The target is a Retron Se72 family effector protein from Betaproteobacteria, possibly just one domain of it. The binder is a nanobody. Everything below, from the structures to the effects on binding, was computed, and nothing was measured at the bench.

Target sequence: MAEVLTGRSVGVIRCYYPLKGYGFIRRLKGKDVFFYRSDASGEEMLFDGAQVSFILQEENKGPRAFEIERIG

Starting nanobody: QVQLQESGGGLVQPGGSLRLSCAASGRLSSDYVMSWFRQAPGKEREFVAVARWIDGTIFYADSVQGRFTVSRDDAKNTVYLQMNSLKPEDTAVYYCAIDQSLTSSSPEDYWGQGTQVTVSA

A model of the two together, with the target as the first chain:
């Protein structure tokens, strides 16, 4: 619902690998969404279970999140 | 406890293909994530590709999209990087890495020693 109104998707951080600089976001439906650390507003929010909103890009490259922000 | 061995590198002409292998020894969780990185002389290590096999999520760096493909052979505990349409800028040492559901892991524990890929006329 909030996703439709803002053009943003929502999900939960599943995992983040700080030594490699990437992680995955779990959605209610669909594959996990890849993200680079550089597309998140801060590293402190990249913990397992954190709720986030993001811009989803799904093209040929696989699903990727941009402009990741914590919800709440 | 997981050890990785890369192989399949070599010298190839521009436009050629190579398939890199990464054989894992030890036990992998069902939700492991496999990635490939590469490092050219004098440059920082750079992300190439990642796969989360449990749900089939795969993502490629822009520089390799459409040319490189990741896959695995469940029976051999081996993951692959198929590299097509190779260019001189793909010249690098290629590393595979595996991460499991753990919150963190040492890169030295889950990286191979690398395999050299050289693309030159």
């Amino acid at each position: 619902m909030a996703e439709v109104l803002t053009g943003r998707s929502v999900g939960v951080i599943r995992c983040y690998y700080p030594l490699k600089g990437y992680g995955f976001i779990r959605r209610l439906k669909g594959k996990d969404v890849f993200f680079y650390r550089s597309d998140a507003s801060g590293e402190e929010m990249l913990f397992d279970g954190a709720q986030v909103s993001f811009i989803l890009q799904e093209e040929n490259k696989g699903p990727r999140a941009f402009e990741i922000e914590r919800i709440g | 406890q997981v050890q990785l061995q890369e192989s399949g590198g070599g010298l190839v002409q521009p436009g050629g293909s190579l398939r890199l292998s990464c054989a894992a020894s030890g036990r992998l969780s069902s939700d492991y994530v496999m990635s490939w990185f590469r490092q050219a002389p004098g440059k920082e290590r750079e992300f190439v590709a990642v796969a989360r096999w449990i749900d089939g999520t795969i993502f490629y760096a822009d520089s390799v999209q459409g040319r490189f493909t990741v896959s695995r052979d469940d029976a051999k505990n081996t993951v692959y990087l198929q590299m097509n349409s190779l260019k001189p800028e793909d010249t690098a040492v290629y590393y595979c890495a595996i991460d499991q559901s753990l919150t963190s892991s040492s890169p030295e524990d889950y990286w191979g020693q690398g395999t050299q890929v050289t693309v030159s006329a």

Residues are numbered sequentially along each chain. The nanobody sits on a face of the target that mixes exposed aromatics (Y17, Y22, F24, F34, Y36) with many positive charges (R14, K20, R26, K31, K61, R64) and one prominent acid, D32.

In the starting pose, the binder's V33, V50 and F47 cover the aromatic strands. F59 lies across F34, Y36, K61, G62 and R64. Charge pairs surround this greasy middle: binder R52 with target D32, binder D62 with K61, and binder D99 with K20. S35 hydrogen-bonds to Y22, and the side chains of D55 and T57 both hydrogen-bond to the backbone of D32.

Each round changes the working design, meaning the best one so far.

Round 1: F59→W

F59 is in CDR2 and touches the target's F34, Y36, K61, G62 and R64. The substitution swaps one aromatic for a larger one.

This is predicted to impair binding, so the working design keeps F59. The model gives no reliable placement for W59, so its contacts can't be read. A plausible reason is size: the bulkier ring may not fit where phenylalanine does.

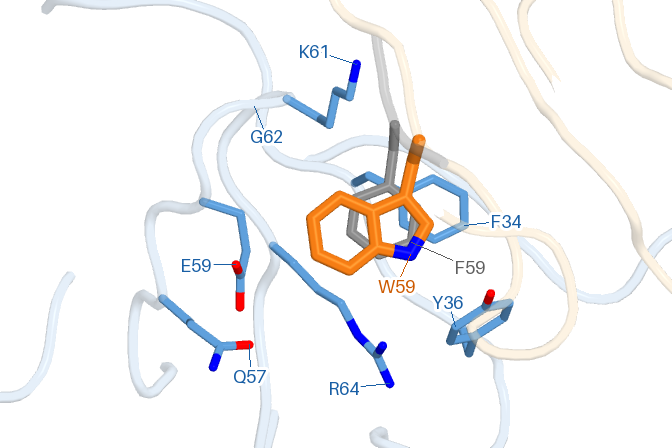
Close-up of F59→W, with the old side chain in gray, the new one in orange and target residues, including F34, Y36, K61 and R64, in blue. Here and below, any dashes link polar atoms that lie close in one sampled model; a bond that most other predictions lack is treated as absent in the text.

Round 2: V50→T/F59→R/L102→R/P107→Y

V50 (CDR2) lies against the target's Y22, F24 and F34, and F59 makes the contacts described above. L102 and P107, both in CDR3, have no steady contact with the target.

Computed binding goes down sharply, and none of the four is kept. The new pose is too uncertain to interpret. R59 would put a positive charge near the target's K61 and R64, which probably hurts, but the four changes can't be separated.

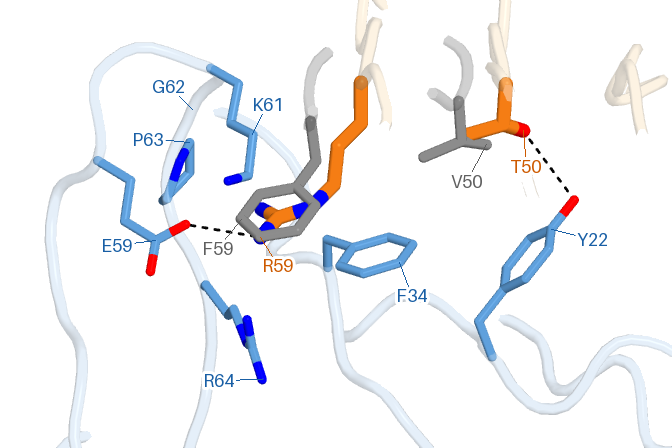
Close-up of F59→R and V50→T, with target residues including Y22, F34, K61 and R64.

Round 3: R52→W/F59→W/Q100→Y/S106→I

R52 (CDR2) forms a salt bridge with the target's D32 and lies against F24, although it also sits near the like-charged R14. F59 is as before. In CDR3, Q100 has no steady contact and S106 only grazes L19.

Predicted affinity falls a long way, and the working design is unchanged. Again there is no trustworthy pose to examine. Tryptophan at 52 has no charge to pair with D32, which likely contributes, though the round doesn't isolate it.

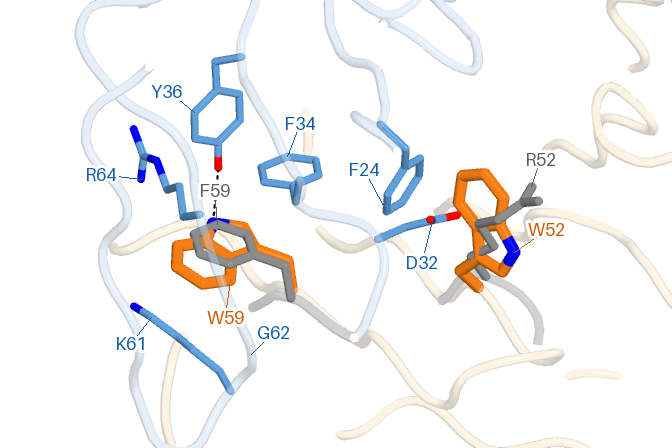
Close-up of F59→W and R52→W, with target residues including F24, D32, F34 and Y36.

Round 4: S35→R

S35, at the end of CDR1, is a small residue that lies against the target's Y22 and hydrogen-bonds to it.

This single substitution is predicted to impair binding severely, so S35 stays. The model can't place the variant with confidence. The likely problem is bulk and charge: arginine is far larger than serine, and the target's K20 is also nearby.

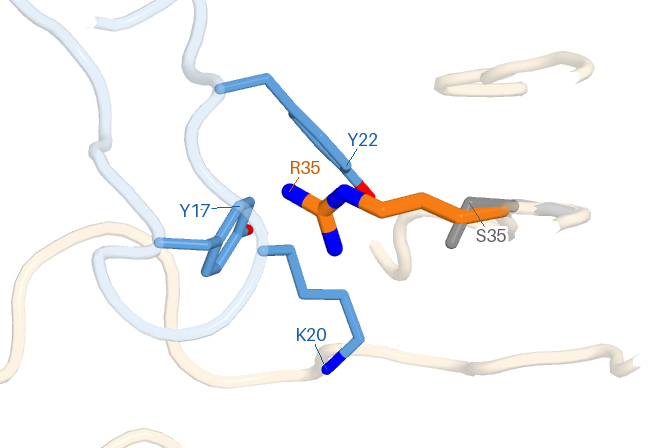
Close-up of S35→R, the variant laid onto the earlier design's pose, with target residues Y17, K20 and Y22.

Round 5: Y32→F/V33→N/S101→R/D109→S

V33 (CDR1) lies against the target's Y17, Y22 and F24. Its neighbor Y32 has no steady contact, and neither do S101 and D109 in CDR3.

Predicted affinity rises, and all four substitutions enter the working design. N33 now hydrogen-bonds to Y22 and still touches F24, while S35 loses its contacts with Y22. R101 grazes R14, C15 and Y17, S109 grazes Y17 and K20, and F32 still has no steady contact. A polar side chain at 33 can bond to a tyrosine where valine's cannot, which may help, but the gain belongs to the group.

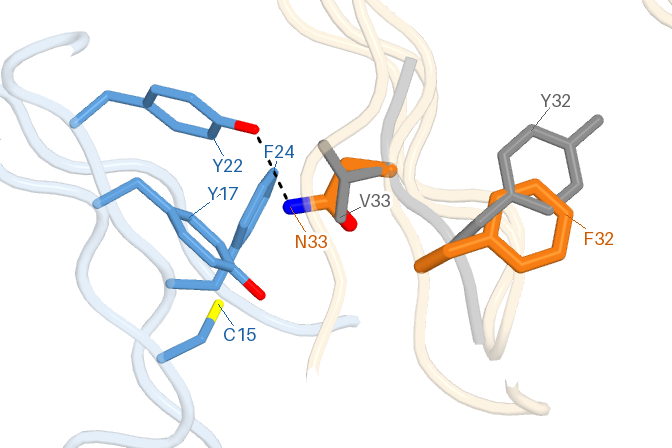
Close-up of V33→N and Y32→F, with target residues C15, Y17, Y22 and F24.

Round 6: T57→N/F59→W

T57 (CDR2) touches the target's F24, K31 and P63, and its side chain hydrogen-bonds to the backbone of D32. F59 now reaches P63 as well as its earlier partners.

Computed binding drops by a large margin, and neither change is carried forward. N57 keeps only K31. W59 gains a hydrogen bond to the backbone of P63 and touches F24, but gives up Y36, K61 and R64. The lost contacts at both positions probably outweigh the new bond.

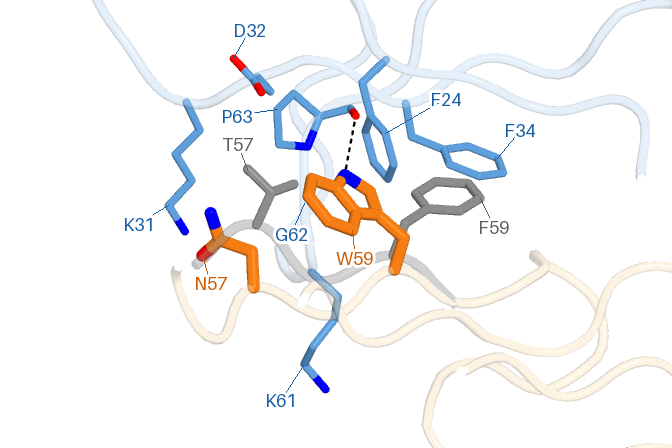
Close-up of F59→W and T57→N, with target residues including F24, K31, D32, F34 and P63.

Round 7: D31→L/T57→P/F59→Y/A97→S

D31 (CDR1) now forms a salt bridge with the target's R14. T57 and F59 are as in the last round, and A97 (CDR3) lies against K20.

The set is predicted to impair binding strongly, and the working design stands. Y59 gains a hydrogen bond to R64 and S97 gains one to K20. On the other side, L31 touches R14 without a charge to pair with it, and P57 loses the bond to D32's backbone. Those losses may explain the drop, but four changes came together.

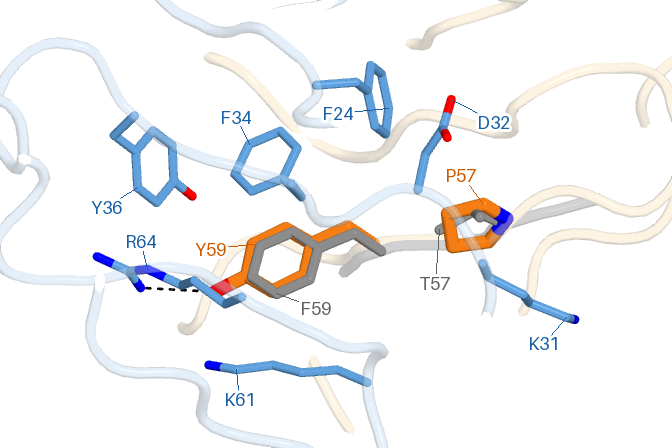
Close-up of F59→Y and T57→P, with target residues including F24, D32, F34, Y36 and R64.

Round 8: D31→K/R52→H/I98→L/D99→A

D31 pairs with the target's R14, and R52 pairs with D32. D99 (CDR3) forms a salt bridge with K20, hydrogen-bonds to Y22 and touches Y17. I98, beside it, only grazes K20.

Predicted affinity falls heavily, and all four are dropped. No dependable pose comes out. K31 would set a positive charge against R14, and A99 would leave K20 without its partner, so lost charge pairing is the likely theme.

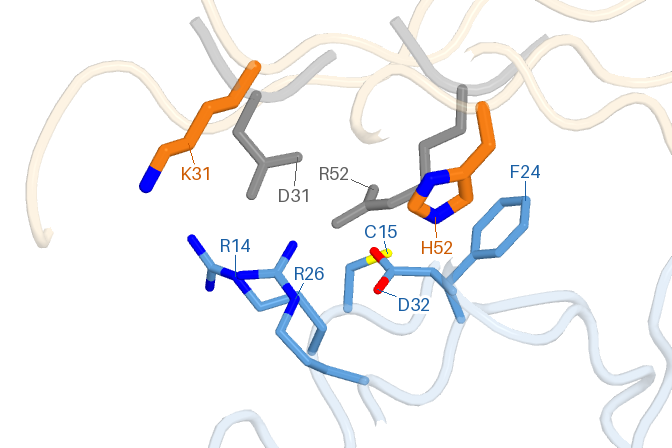
Close-up of R52→H and D31→K, the variant laid onto the earlier design's pose, with target residues including R14, F24, R26 and D32.

Round 9: R52→E/D55→N/G56→Q/D99→E

R52 pairs with the target's D32. D55 (CDR2) hydrogen-bonds to the backbone of D32 despite the like charge, G56 grazes K31, and D99 holds K20 and Y22.

Computed binding goes down by a wide margin, and nothing is kept. This time the pose is readable. E99 retains the salt bridge to K20 and the bond to Y22, N55 still bonds to D32, and Q56 still grazes K31. E52, however, faces D32 with the same charge, so repulsion there is a reasonable suspect.

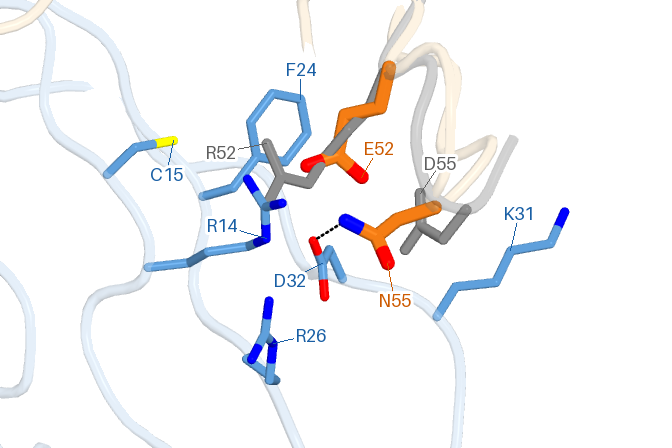
Close-up of R52→E and D55→N, with target residues including R14, R26, K31 and D32.

Round 10: F59→L

F59 lies against the target's F34, Y36, K61, G62, P63 and R64. Leucine is also greasy, but smaller and not aromatic.

On its own, this substitution is predicted to impair binding greatly, and F59 remains. L59 reaches only F34 and G62, and T57 loses its hydrogen bond to the backbone of D32. The simplest inference is that leucine is too small to cover the same surface.

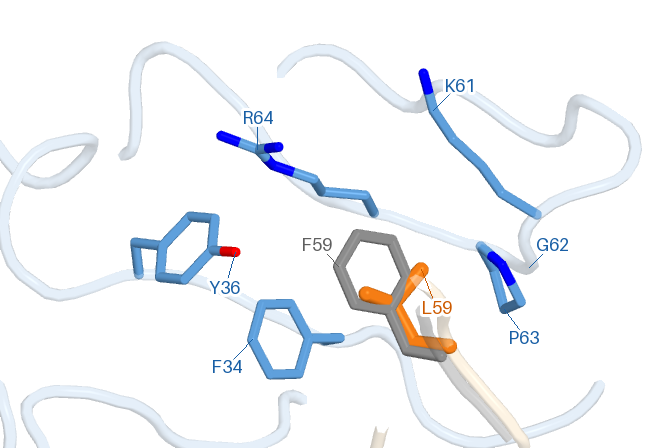
Close-up of F59→L, with target residues including F34, Y36, K61, P63 and R64.

Round 11: S105→K/Y110→K

Both positions are in CDR3. S105 has no steady contact with the target, and Y110 only grazes K20.

The pair is predicted to improve binding, and both lysines join the working design. K105 still has no steady contact, and K110 still just grazes K20. The contacts don't explain the gain, and the two substitutions can't be told apart.

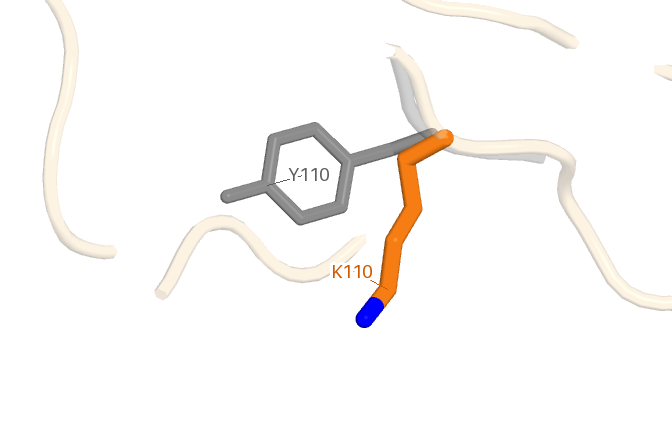
Close-up of Y110→K, with no target residue near enough to be drawn.

Round 12: D99→I

D99 forms a salt bridge with the target's K20, hydrogen-bonds to Y22 and lies against Y17. Isoleucine is greasy and uncharged.

Computed binding falls steeply, and D99 stays. The variant has no pose worth reading. Because this is a single change, the loss can be assigned to position 99, and the likely cause is that isoleucine cannot pair with K20.

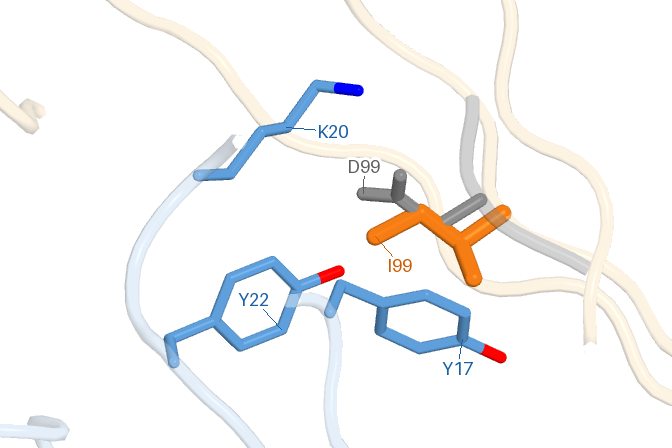
Close-up of D99→I, the variant laid onto the earlier design's pose, with target residues Y17, K20 and Y22.

Round 13: D99→E

The same residue is changed again, this time keeping the negative charge but lengthening the side chain.

Predicted affinity falls, though less than with isoleucine, and the aspartate is retained. E99 keeps the salt bridge to K20 and the contact with Y17 but loses Y22. N33 shifts its hydrogen bond from Y22 to Y17. Charge alone seems not to be enough here, and the extra length probably costs something.

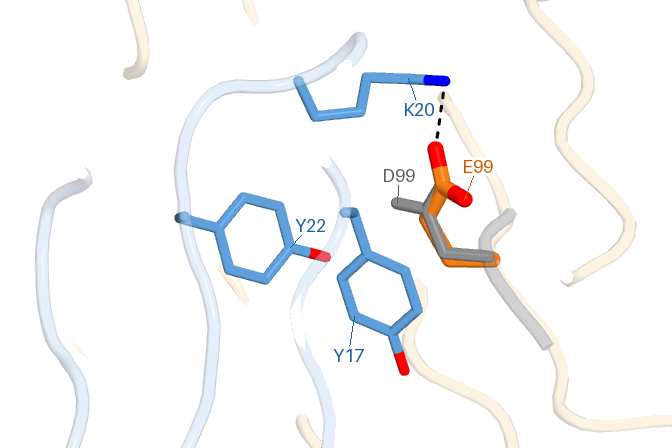
Close-up of D99→E, with target residues Y17, K20 and Y22.

Round 14: N33→V/R101→S/K105→S/S109→D

These four residues all arrived in earlier rounds, and each now returns to its starting identity. N33 hydrogen-bonds to the target's Y22 and touches F24. R101 grazes R14, Y17 and D48, S109 grazes Y17 and K20, and K105 has no steady contact.

The reversal is predicted to impair binding by a large amount, so the working design keeps its newer residues. V33 regains Y17 and Y22 as greasy contacts, and D109 even forms a salt bridge with K20. Valine's side chain cannot replace the hydrogen bond to Y22, which may matter, but the loss is shared by four changes.

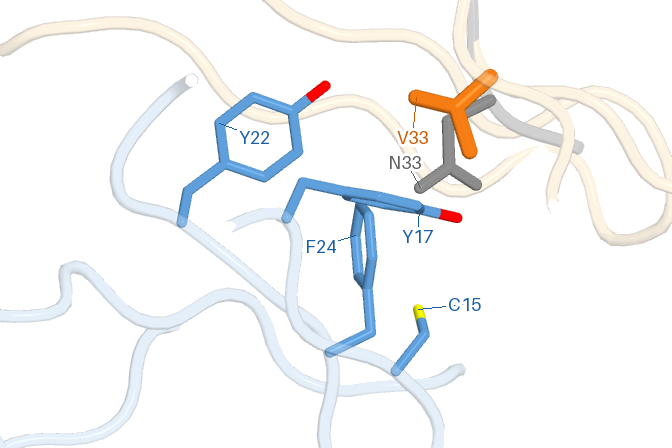
Close-up of N33→V, with target residues C15, Y17, Y22 and F24.

Round 15: I54→Y/F59→W/D99→Y/R101→W

I54 (CDR2) grazes the target's R26. F59 covers F34, Y36, G62, P63 and R64, D99 holds K20 and Y22, and R101 grazes R14, Y17 and D48.

Computed binding goes down markedly, and all four aromatics are rejected. The model settles on no clear pose. Tyrosine at 99 lacks the negative charge that pairs with K20, a likely part of the loss.

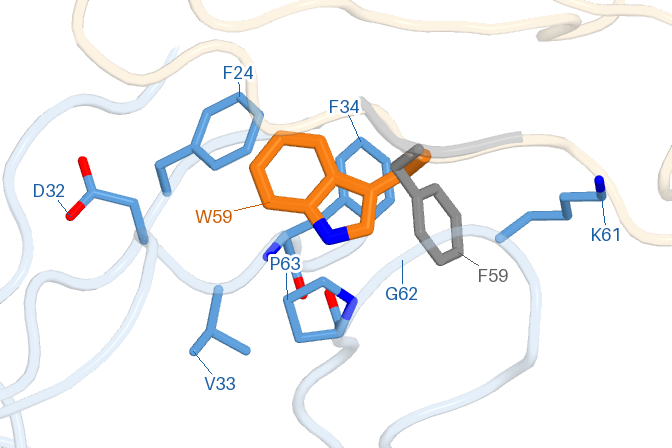
Close-up of F59→W, the variant laid onto the earlier design's pose, with target residues including F24, D32, F34 and P63.

Round 16: S29→F/N33→I/Q100→L/K110→Y

N33 bonds to the target's Y22 and touches F24. Q100 grazes Y17, K110 grazes K20, and S29 (CDR1) has no steady contact.

Predicted affinity falls far below that of the working design, which is left as it was. The variant's contacts can't be read with confidence. Isoleucine at 33 has no polar group to bond with Y22, which fits the result without proving the cause.

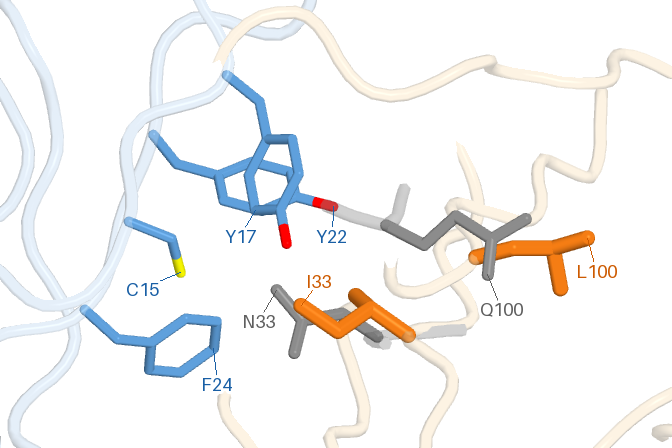
Close-up of N33→I and Q100→L, with target residues C15, Y17, Y22 and F24.

Round 17: P107→G

P107 (CDR3) now lies against the target's Y17. Glycine has no side chain to do the same.

The substitution is predicted to improve binding, and G107 enters the working design. The contact with Y17 disappears, A97 no longer touches K20, and D99 no longer lies against Y22, while D55 gains K31. On balance these changes don't account for the gain.

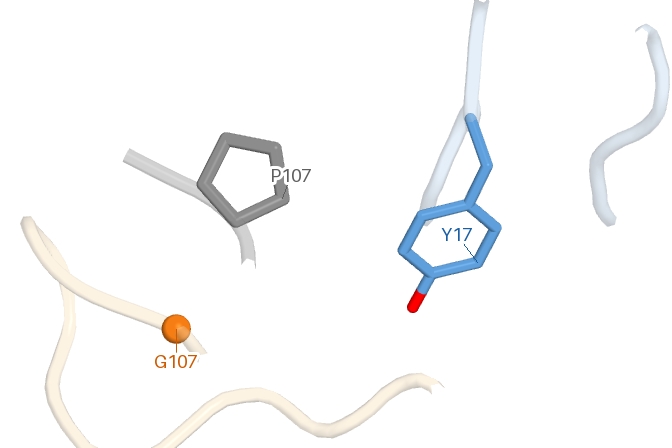
Close-up of P107→G, with target residue Y17.

Where the design ends up

The best design overall is the one from round 17. It carries F32, N33, R101, K105, G107, S109 and K110, and is predicted to bind far better than the start.

Final nanobody: QVQLQESGGGLVQPGGSLRLSCAASGRLSSDFNMSWFRQAPGKEREFVAVARWIDGTIFYADSVQGRFTVSRDDAKNTVYLQMNSLKPEDTAVYYCAIDQRLTSKSGESKWGQGTQVTVSA

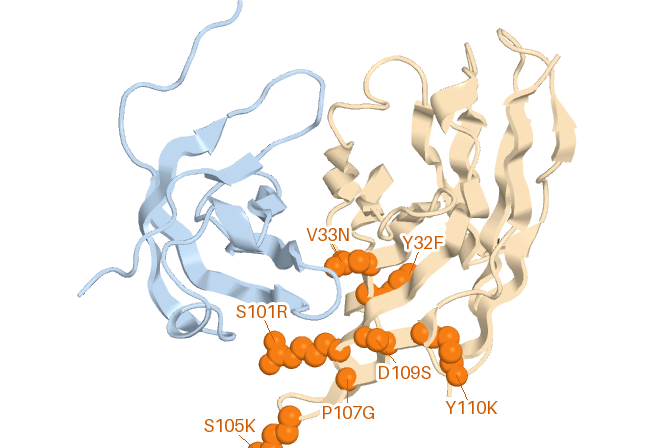
The whole final complex, with the target in pale blue, the binder in pale orange and the side chains that differ from the start as orange spheres.

What this target wants from a binder

The predictions favor an aromatic at 59, specifically phenylalanine, lying across the target's F34, Y36, K61, G62 and R64. Tryptophan and leucine each lose when tried alone, and tyrosine and arginine lose in groups.

At 99 they favor a short acid that can hold K20 and Y22. Isoleucine alone is much worse, and the longer glutamate is also worse. Position 35 wants something small, since arginine alone is heavily penalized.

Other lessons are less certain because the changes came in groups. R52 pairs with D32, and every set replacing it does far worse. The same is true of T57, which bonds to D32's backbone, and of D31, which can pair with R14. Asparagine at 33 came in with a winning group, and sets replacing it with valine or isoleucine lose. The lysines at 105 and 110 helped as a pair, and glycine at 107 helped alone, all for reasons the contacts don't show.

What to avoid, then, is trimming or enlarging the aromatic at 59, removing the acid that faces K20, or putting a negative charge opposite D32 or a positive one opposite R14. A new hydrogen bond or salt bridge is no guarantee either: several losing variants gained one.